# Shaping a minibinder against a glutamyl-tRNA amidotransferase

How does a small protein grip a surface that is oily in some places and charged in others? The target, a glutamyl-tRNA amidotransferase from the Patescibacteria group (possibly just one domain), sets leucine, isoleucine and aromatic side chains among amides, acids and bases. A binder must cover the nonpolar parts while repaying polar groups for the water it displaces. All structures here are modeled, so every effect on binding is computed rather than measured.

Target sequence: MSLFETIKSDAIKALKERDKFKYESLKFLIAALQNKEIEKQAKAGLSAVLTEEEIVQAILSEMKKRKESIDGYEKAQRQDSADQEKKELEIISQYAPKQLTESEIETELKTLIALLGSVETNVLMKKCAEAFRGRADMGVVSKMVRELSK

Starting binder, 67 residues: QRRRNRGLSRRERLIERAFRYFFADVADFFNDLRDVYGDDDDDALPAFRRFYRRDFRQFVRAVRRLL

The two are predicted to dock like this:
Amino acid sequence: MSLFETIKSDAIKALKERDKFKYESLKFLIAALQNKEIEKQAKAGLSAVLTEEEIVQAILSEMKKRKESIDGYEKAQRQDSADQEKKELEIISQYAPKQLTESEIETELKTLIALLGSVETNVLMKKCAEAFRGRADMGVVSKMVRELSK
Amino acid sequence: QRRRNRGLSRRERLIERAFRYFFADVADFFNDLRDVYGDDDDDALPAFRRFYRRDFRQFVRAVRRLL
Repeated sequence: MSLFETIKSDAIKALKERDKFKYESLKFLIAALQNKEIEKQAKAGLSAVLTEEEIVQAILSEMKKRKESIDGYEKAQRQDSADQEKKELEIISQYAPKQLTESEIETELKTLIALLGSVETNVLMKKCAEAFRGRADMGVVSKMVRELSK
Repeated sequence: QRRRNRGLSRRERLIERAFRYFFADVADFFNDLRDVYGDDDDDALPAFRRFYRRDFRQFVRAVRRLL
């Protein structure tokens, strides 16, 4: 069962269990994924569908939006709204791969560098993209590569 | 003669699809509300408003990217 199908199935389960907030959160996530699929179809053809990687990236994008909303609400002293966003974030994050902490990224990066030895920065970054796919912010990885390389 | 009538362009088809999805989303959510909240639940209308506002915003954004 694809990740998108799993999310749809969980929304149906939330409906049957009368879990109002989970149902609402998942229905919105499904709508967001469908709109991403429309965007792909504009570029890749009317029959295009999201790949599993594209679904994960869309979920990560939605999580980032929730985090930005939380920050905005807290700065505006609208804690009730921030708490609602935090609950939604917790629900949708269950469908994303576990994200590595900076410490975990550093540890895995140092191991990868030791394994690869002396290589060009572009080769290292390509290997990092493969190793960290979906588990880490590639901006953080890139910054760390620059710091460790000199 | 006016022989410029054609079927929908690709962009027009995708805009139409986006409209169809939006209306389906709204209708489905409204119908599902009765199953989740019941007919007399005070939380149903606020829930519909939250979903509609967020779904409409995404829909407008999707259409803009197609134009």

Each variant is compared with the parent, the best design so far. Substitutions are always in the binder.

## R10→W

R10, in the binder's first helix, rests against L46 in a target loop. Would tryptophan make a better partner for that leucine?

Prediction: The variant is predicted to bind worse, and the parent stays. No reliable binding arrangement emerges, so the cause is uncertain, though the broad ring may fit poorly beside the loop.

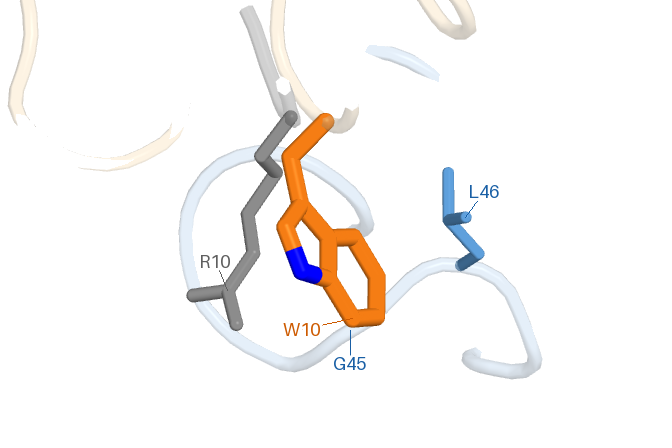
R10→W near target G45 and L46, with the old side chain gray, the new one orange and target residues blue. These views use one predicted model apiece and draw its polar contacts as dashes; the text goes by what most predictions agree on, which may be fewer bonds.

## D25→N

D25, also in the first helix, only grazes target A31 and Q34. What happens when its acid becomes an amide?

Prediction: Computed binding goes up sharply, and this variant becomes the parent. N25 hydrogen-bonds to target Q34. Asparagine is about the size of aspartate but can donate hydrogen bonds as well as accept them, and it probably costs less to remove from water.

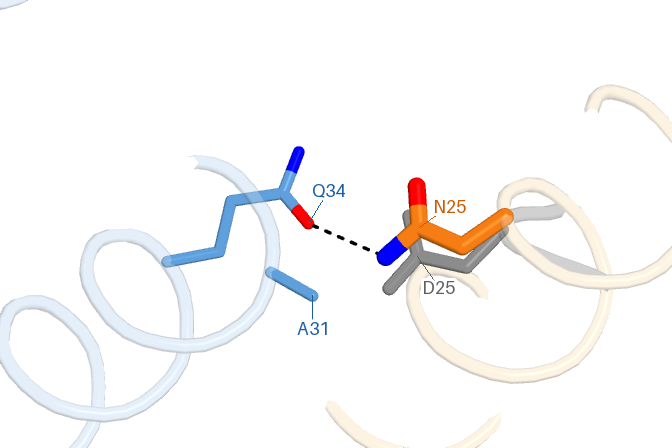
D25→N beside target A31 and Q34.

## A44→D

A44, in the binder's second helix, has no lasting contact with the target. Is an acid useful here?

Prediction: The substitution is predicted to be tolerated without gain and is not kept. D44 forms a salt bridge with target K20, while binder V36 loses contacts and Y37 gains others. With binder D41 and D43 already pairing with that lysine, another acid may add little.

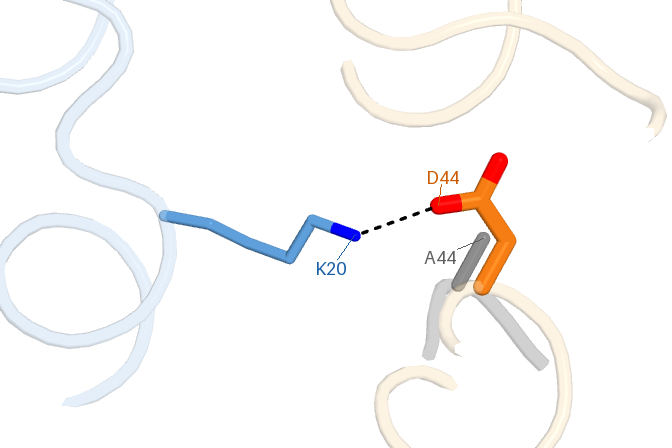
A44→D with target K20.

## Y21→A/F51→R

Binder Y21 lies against target Q34 and I38, and binder F51 against target K27 and F28. Can a methyl group and a long cation replace these rings?

Prediction: The pair is predicted to be very damaging and is dropped. The model finds no dependable placement for the binder. Lost aromatic packing is a plausible cause, but either substitution could be responsible.

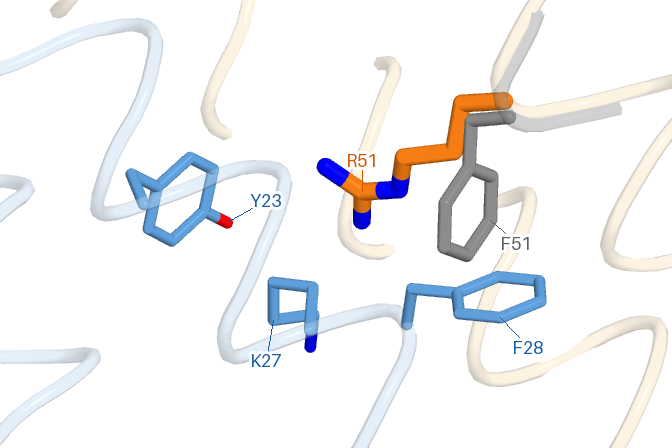
F51→R with target Y23, K27 and F28.

## N25→Q/R54→K

Binder N25 hydrogen-bonds to target Q34. Binder R54 touches target F28 and forms a salt bridge with E88, close to the like charge of R66. Are chemically similar residues interchangeable with them?

Prediction: This variant is predicted to bind much worse, with no convincing docked structure, so the parent stands. Glutamine lengthens the amide's reach, and lysine lacks arginine's flat guanidinium group. Geometry may matter at either position.

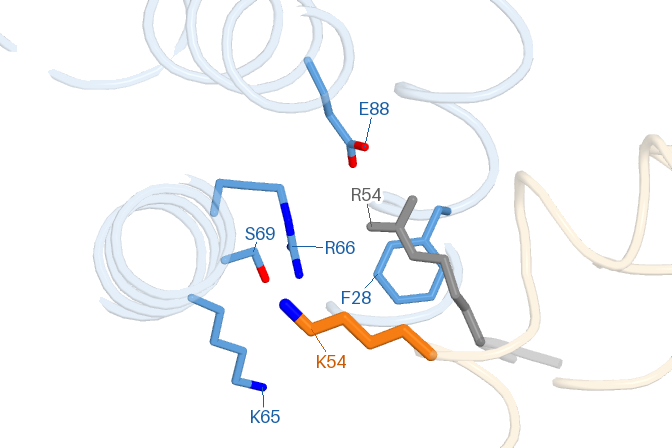
R54→K, with the variant overlaid on the parent's pose, among target F28, K65, R66, S69 and E88.

## R17→I

Binder R17 lies along target I38 and hydrogen-bonds to Q41 and the backbone of L46. Does a purely nonpolar side chain suit these neighbors?

Prediction: The substitution is expected to reduce affinity greatly and is discarded. I17 touches target I38 and L46, but the hydrogen bonds disappear, and binder R10 and R65 lose packing contacts. Arginine probably fits because its hydrocarbon stem covers isoleucine while its tip secures polar groups.

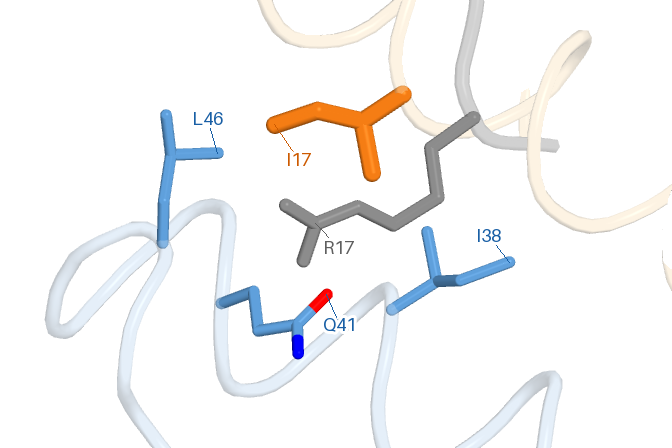
R17→I with target I38, Q41 and L46.

## A18→G

Binder A18 makes only glancing contact with target I38. How much does its methyl group matter?

Prediction: Computed binding goes down steeply, and alanine stays. The complex is too uncertain to interpret, and such a light contact hardly explains the drop. Glycine's flexibility may destabilize the first helix.

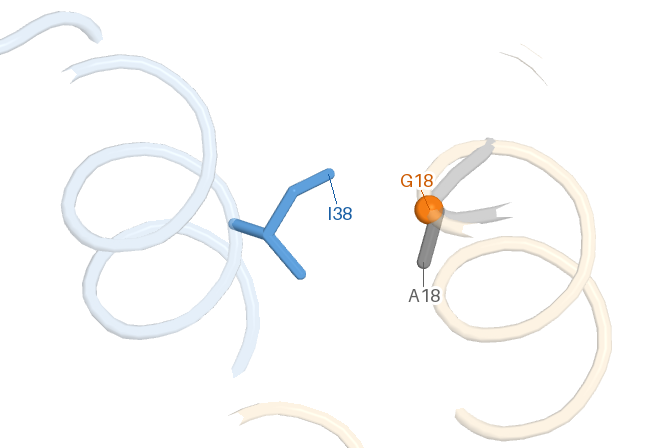
A18→G near target I38.

## Y37→P

Y37, at the end of the binder's first helix, leans on target K20. What does proline do here?

Prediction: Computed binding is essentially unchanged, and the parent is retained. The backbone of P37 hydrogen-bonds to target R18, and binder L33 reaches K20. Meanwhile, binder D35 loses its bond to R18 and V36 sheds some packing. These exchanges may cancel, and proline is often less disruptive where a helix already ends.

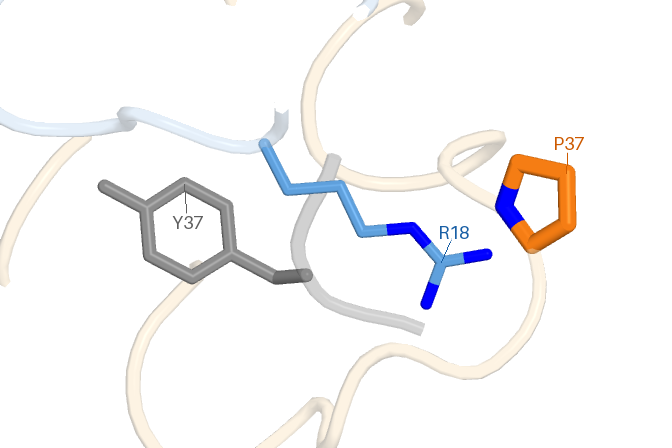
Y37→P near target R18, with the old binder overlaid on the new pose.

## Y21→L/D32→F

Binder Y21 covers target Q34 and I38. Binder D32 touches target L15 and Y23 and hydrogen-bonds to the latter. Would more hydrophobic residues serve these spots?

Prediction: Together they are expected to hurt badly, and neither is kept. No credible bound arrangement appears. Phenylalanine cannot preserve the side-chain hydrogen bond, and leucine lacks tyrosine's flat face, but their effects cannot be separated.

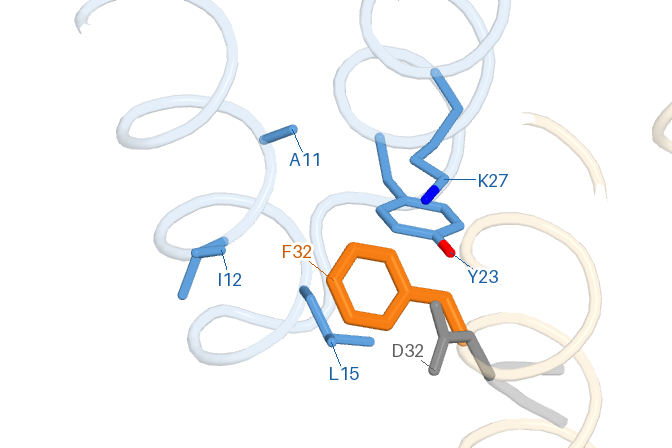
D32→F, with the variant overlaid on the parent's pose, among target A11, I12, L15, Y23 and K27.

## A47→R

A47, in the binder's second helix, just brushes target E24. Does placing a positive charge near that acid change binding?

Prediction: The variant is predicted to bind about as well as the parent, which stays. R47 forms a salt bridge with target E24 and touches K20 and F21. Binder Y37 gains a contact, but D35 and V36 lose some, perhaps offsetting the additions.

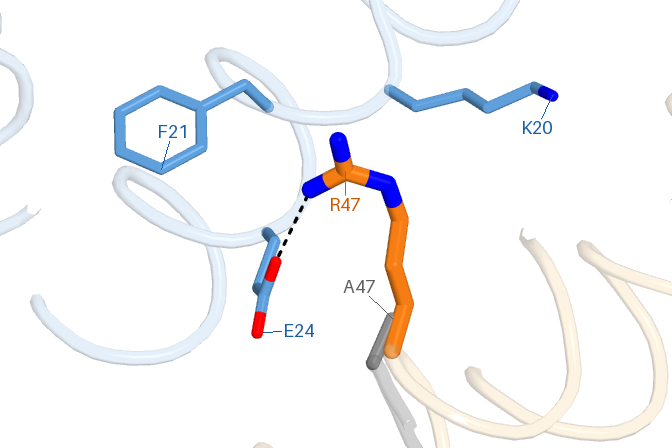
A47→R with target K20, F21 and E24.

## R17→Y/D35→I

Binder R17 engages target I38, Q41 and L46, while binder D35 has a backbone hydrogen bond with target R18. Can tyrosine and isoleucine take over?

Prediction: The combination is predicted to be severely damaging and is set aside. Its position on the target is unresolved. Losing arginine's hydrogen bonds would fit the R17→I result, although D35→I may also contribute.

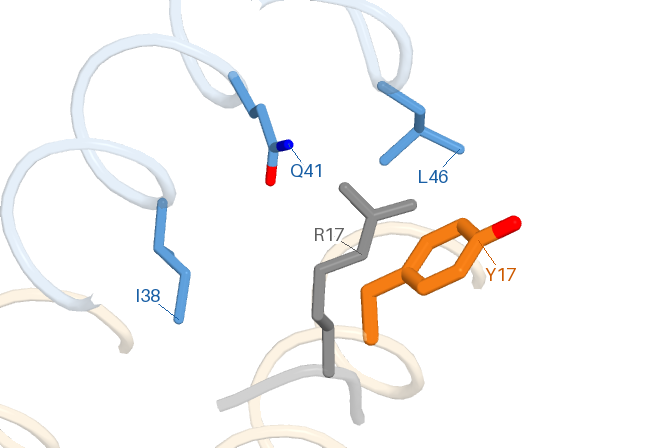
R17→Y with target I38, Q41 and L46.

## R54→M

Binder R54 contacts target F28 and sits near both negative E88 and positive R66. Is an uncharged chain a better match for these mixed surroundings?

Prediction: The variant is predicted to bind far worse, so arginine remains. M54 still touches F28, but the E88 salt bridge is gone, and binder Q58 slips off F28. The attraction to E88 apparently outweighs any repulsion from R66.

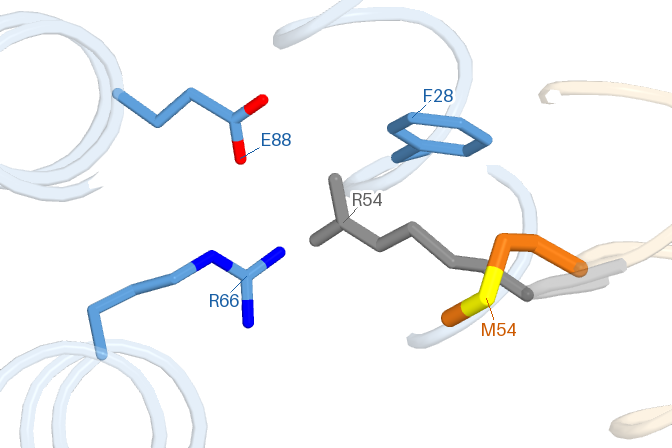
R54→M with target F28, R66 and E88.

## A62→L

A62, in the binder's second helix, sits against target N35. What follows from a larger nonpolar side chain?

Prediction: The substitution is expected to enhance affinity and joins the parent. L62 keeps the N35 contact and extends to target I38 and E39, although binder Q58 leaves target A32. Leucine likely fills space that alanine leaves open, while still favoring a helix.

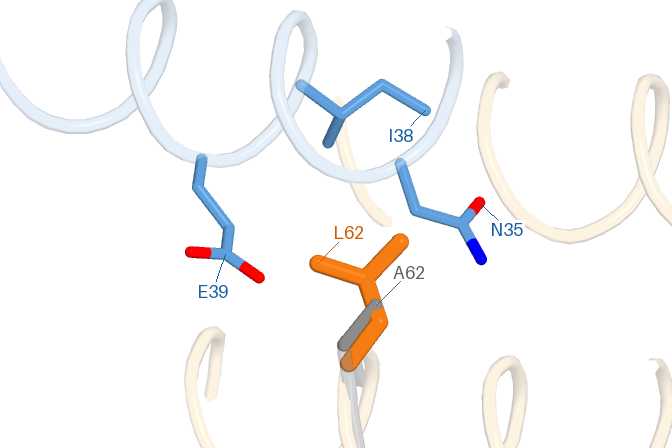
A62→L with target N35, I38 and E39.

## D55→T/Q58→N

In the binder's second helix, D55 skims target F28 and A31, and Q58 rests on F28. How do threonine and a shorter amide fare?

Prediction: The pair is predicted to be advantageous, and both are carried forward. T55 now lies against F28, while N58 only lightly meets target N35. A neutral residue with a methyl group plausibly suits the aromatic ring better than an acid does, but neither substitution can be credited alone.

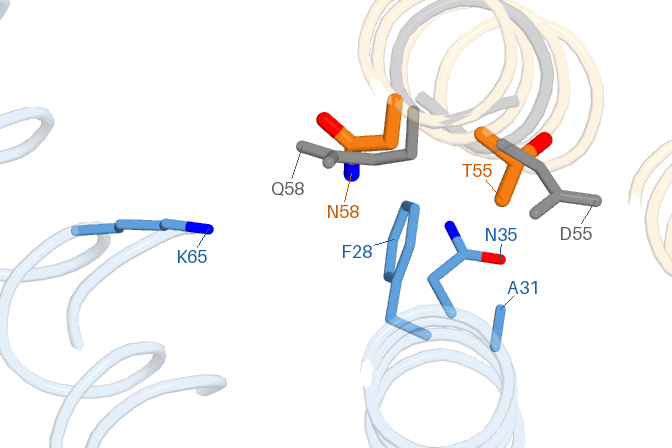
D55→T/Q58→N with target F28, A31, N35 and K65.

## R10→P

In the current parent, binder R10 touches target A42 and L46 and hydrogen-bonds to the A42 backbone. Can proline stand in?

Prediction: Computed binding holds about level, and the substitution is not adopted. P10 keeps only the L46 contact. Arginine thus seems dispensable here, and the earlier tryptophan result may reflect bulk or shape rather than lost charge.

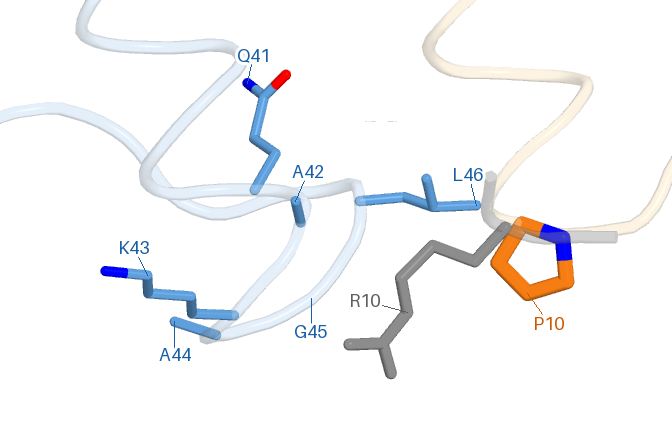
R10→P beside target Q41, A42, K43, A44, G45 and L46.

## D35→K/D41→N

Binder D35 has a backbone hydrogen bond with target R18, and D41, in the loop between the binder's helices, pairs with target K20. What if one charge is reversed and the other removed?

Prediction: The pair is predicted to be tolerated, with no advantage, so the parent is unchanged. K35 scarcely reaches R18, N41 has no stable contact, and binder V36 and T55 lose some packing. In possible compensation, V36 gains a backbone hydrogen bond with R18, and binder R50 forms salt bridges with target E85 and E88.

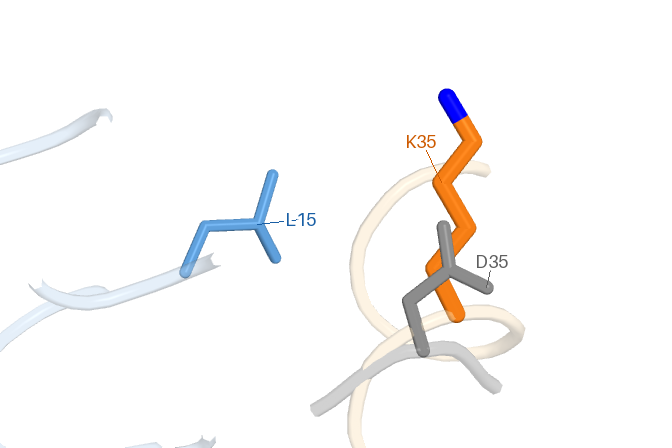
D35→K with target L15.

## Y37→I/A47→L

Binder Y37 rests on target K20, and binder A47 is at the fringe of target E24. What do branched nonpolar residues bring?

Prediction: The variant is expected to leave affinity about the same and is not kept. I37 touches target L15 and K20 and bonds to R18 through its backbone, while L47 meets K20, F21 and E24. Other contacts shift, with losses at binder D35 and V36, suggesting that this region again trades one interaction for another.

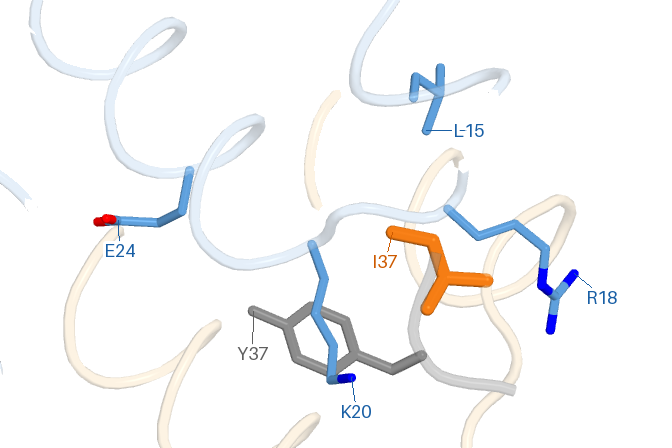
Y37→I with target L15, R18, K20 and E24.

## The resulting design

The best design carries D25→N/D55→T/Q58→N/A62→L. It is predicted to bind much better than the starting binder, and its interface is modeled with confidence.

Final binder sequence: QRRRNRGLSRRERLIERAFRYFFANVADFFNDLRDVYGDDDDDALPAFRRFYRRTFRNFVRLVRRLL

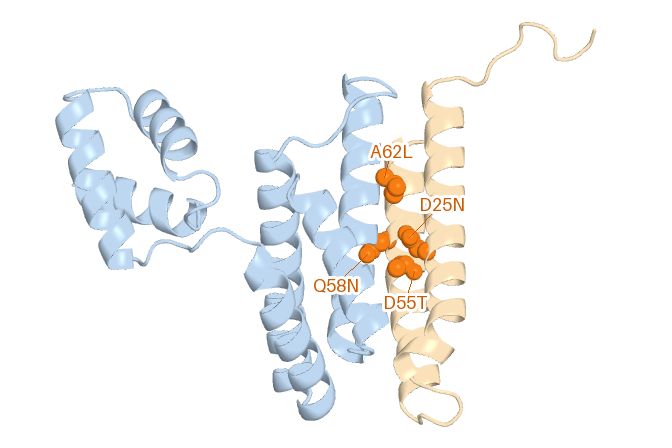
The whole final complex, with the target pale blue, the binder pale orange and side chains that differ from the start as orange spheres.

## What this target wants

The predictions favor a neutral amide at binder position 25, facing target Q34, and a leucine at 62, covering target N35, I38 and E39. They favor arginine at 17 and 54, where packing combines with hydrogen bonds or a salt bridge. T55 beside target F28 is favored together with N58.

Binder Y21, D32 and F51 also appear worth preserving, although each is changed only in combination. L14, F29 and L66 supply further modeled packing but remain untested.

The predictions argue against nonpolar replacements at binder positions 17 and 54, glycine at 18 and tryptophan at 10. Around target R18, K20 and E24, they allow varied binder side chains, but new contacts there tend to displace existing ones and bring no computed gain.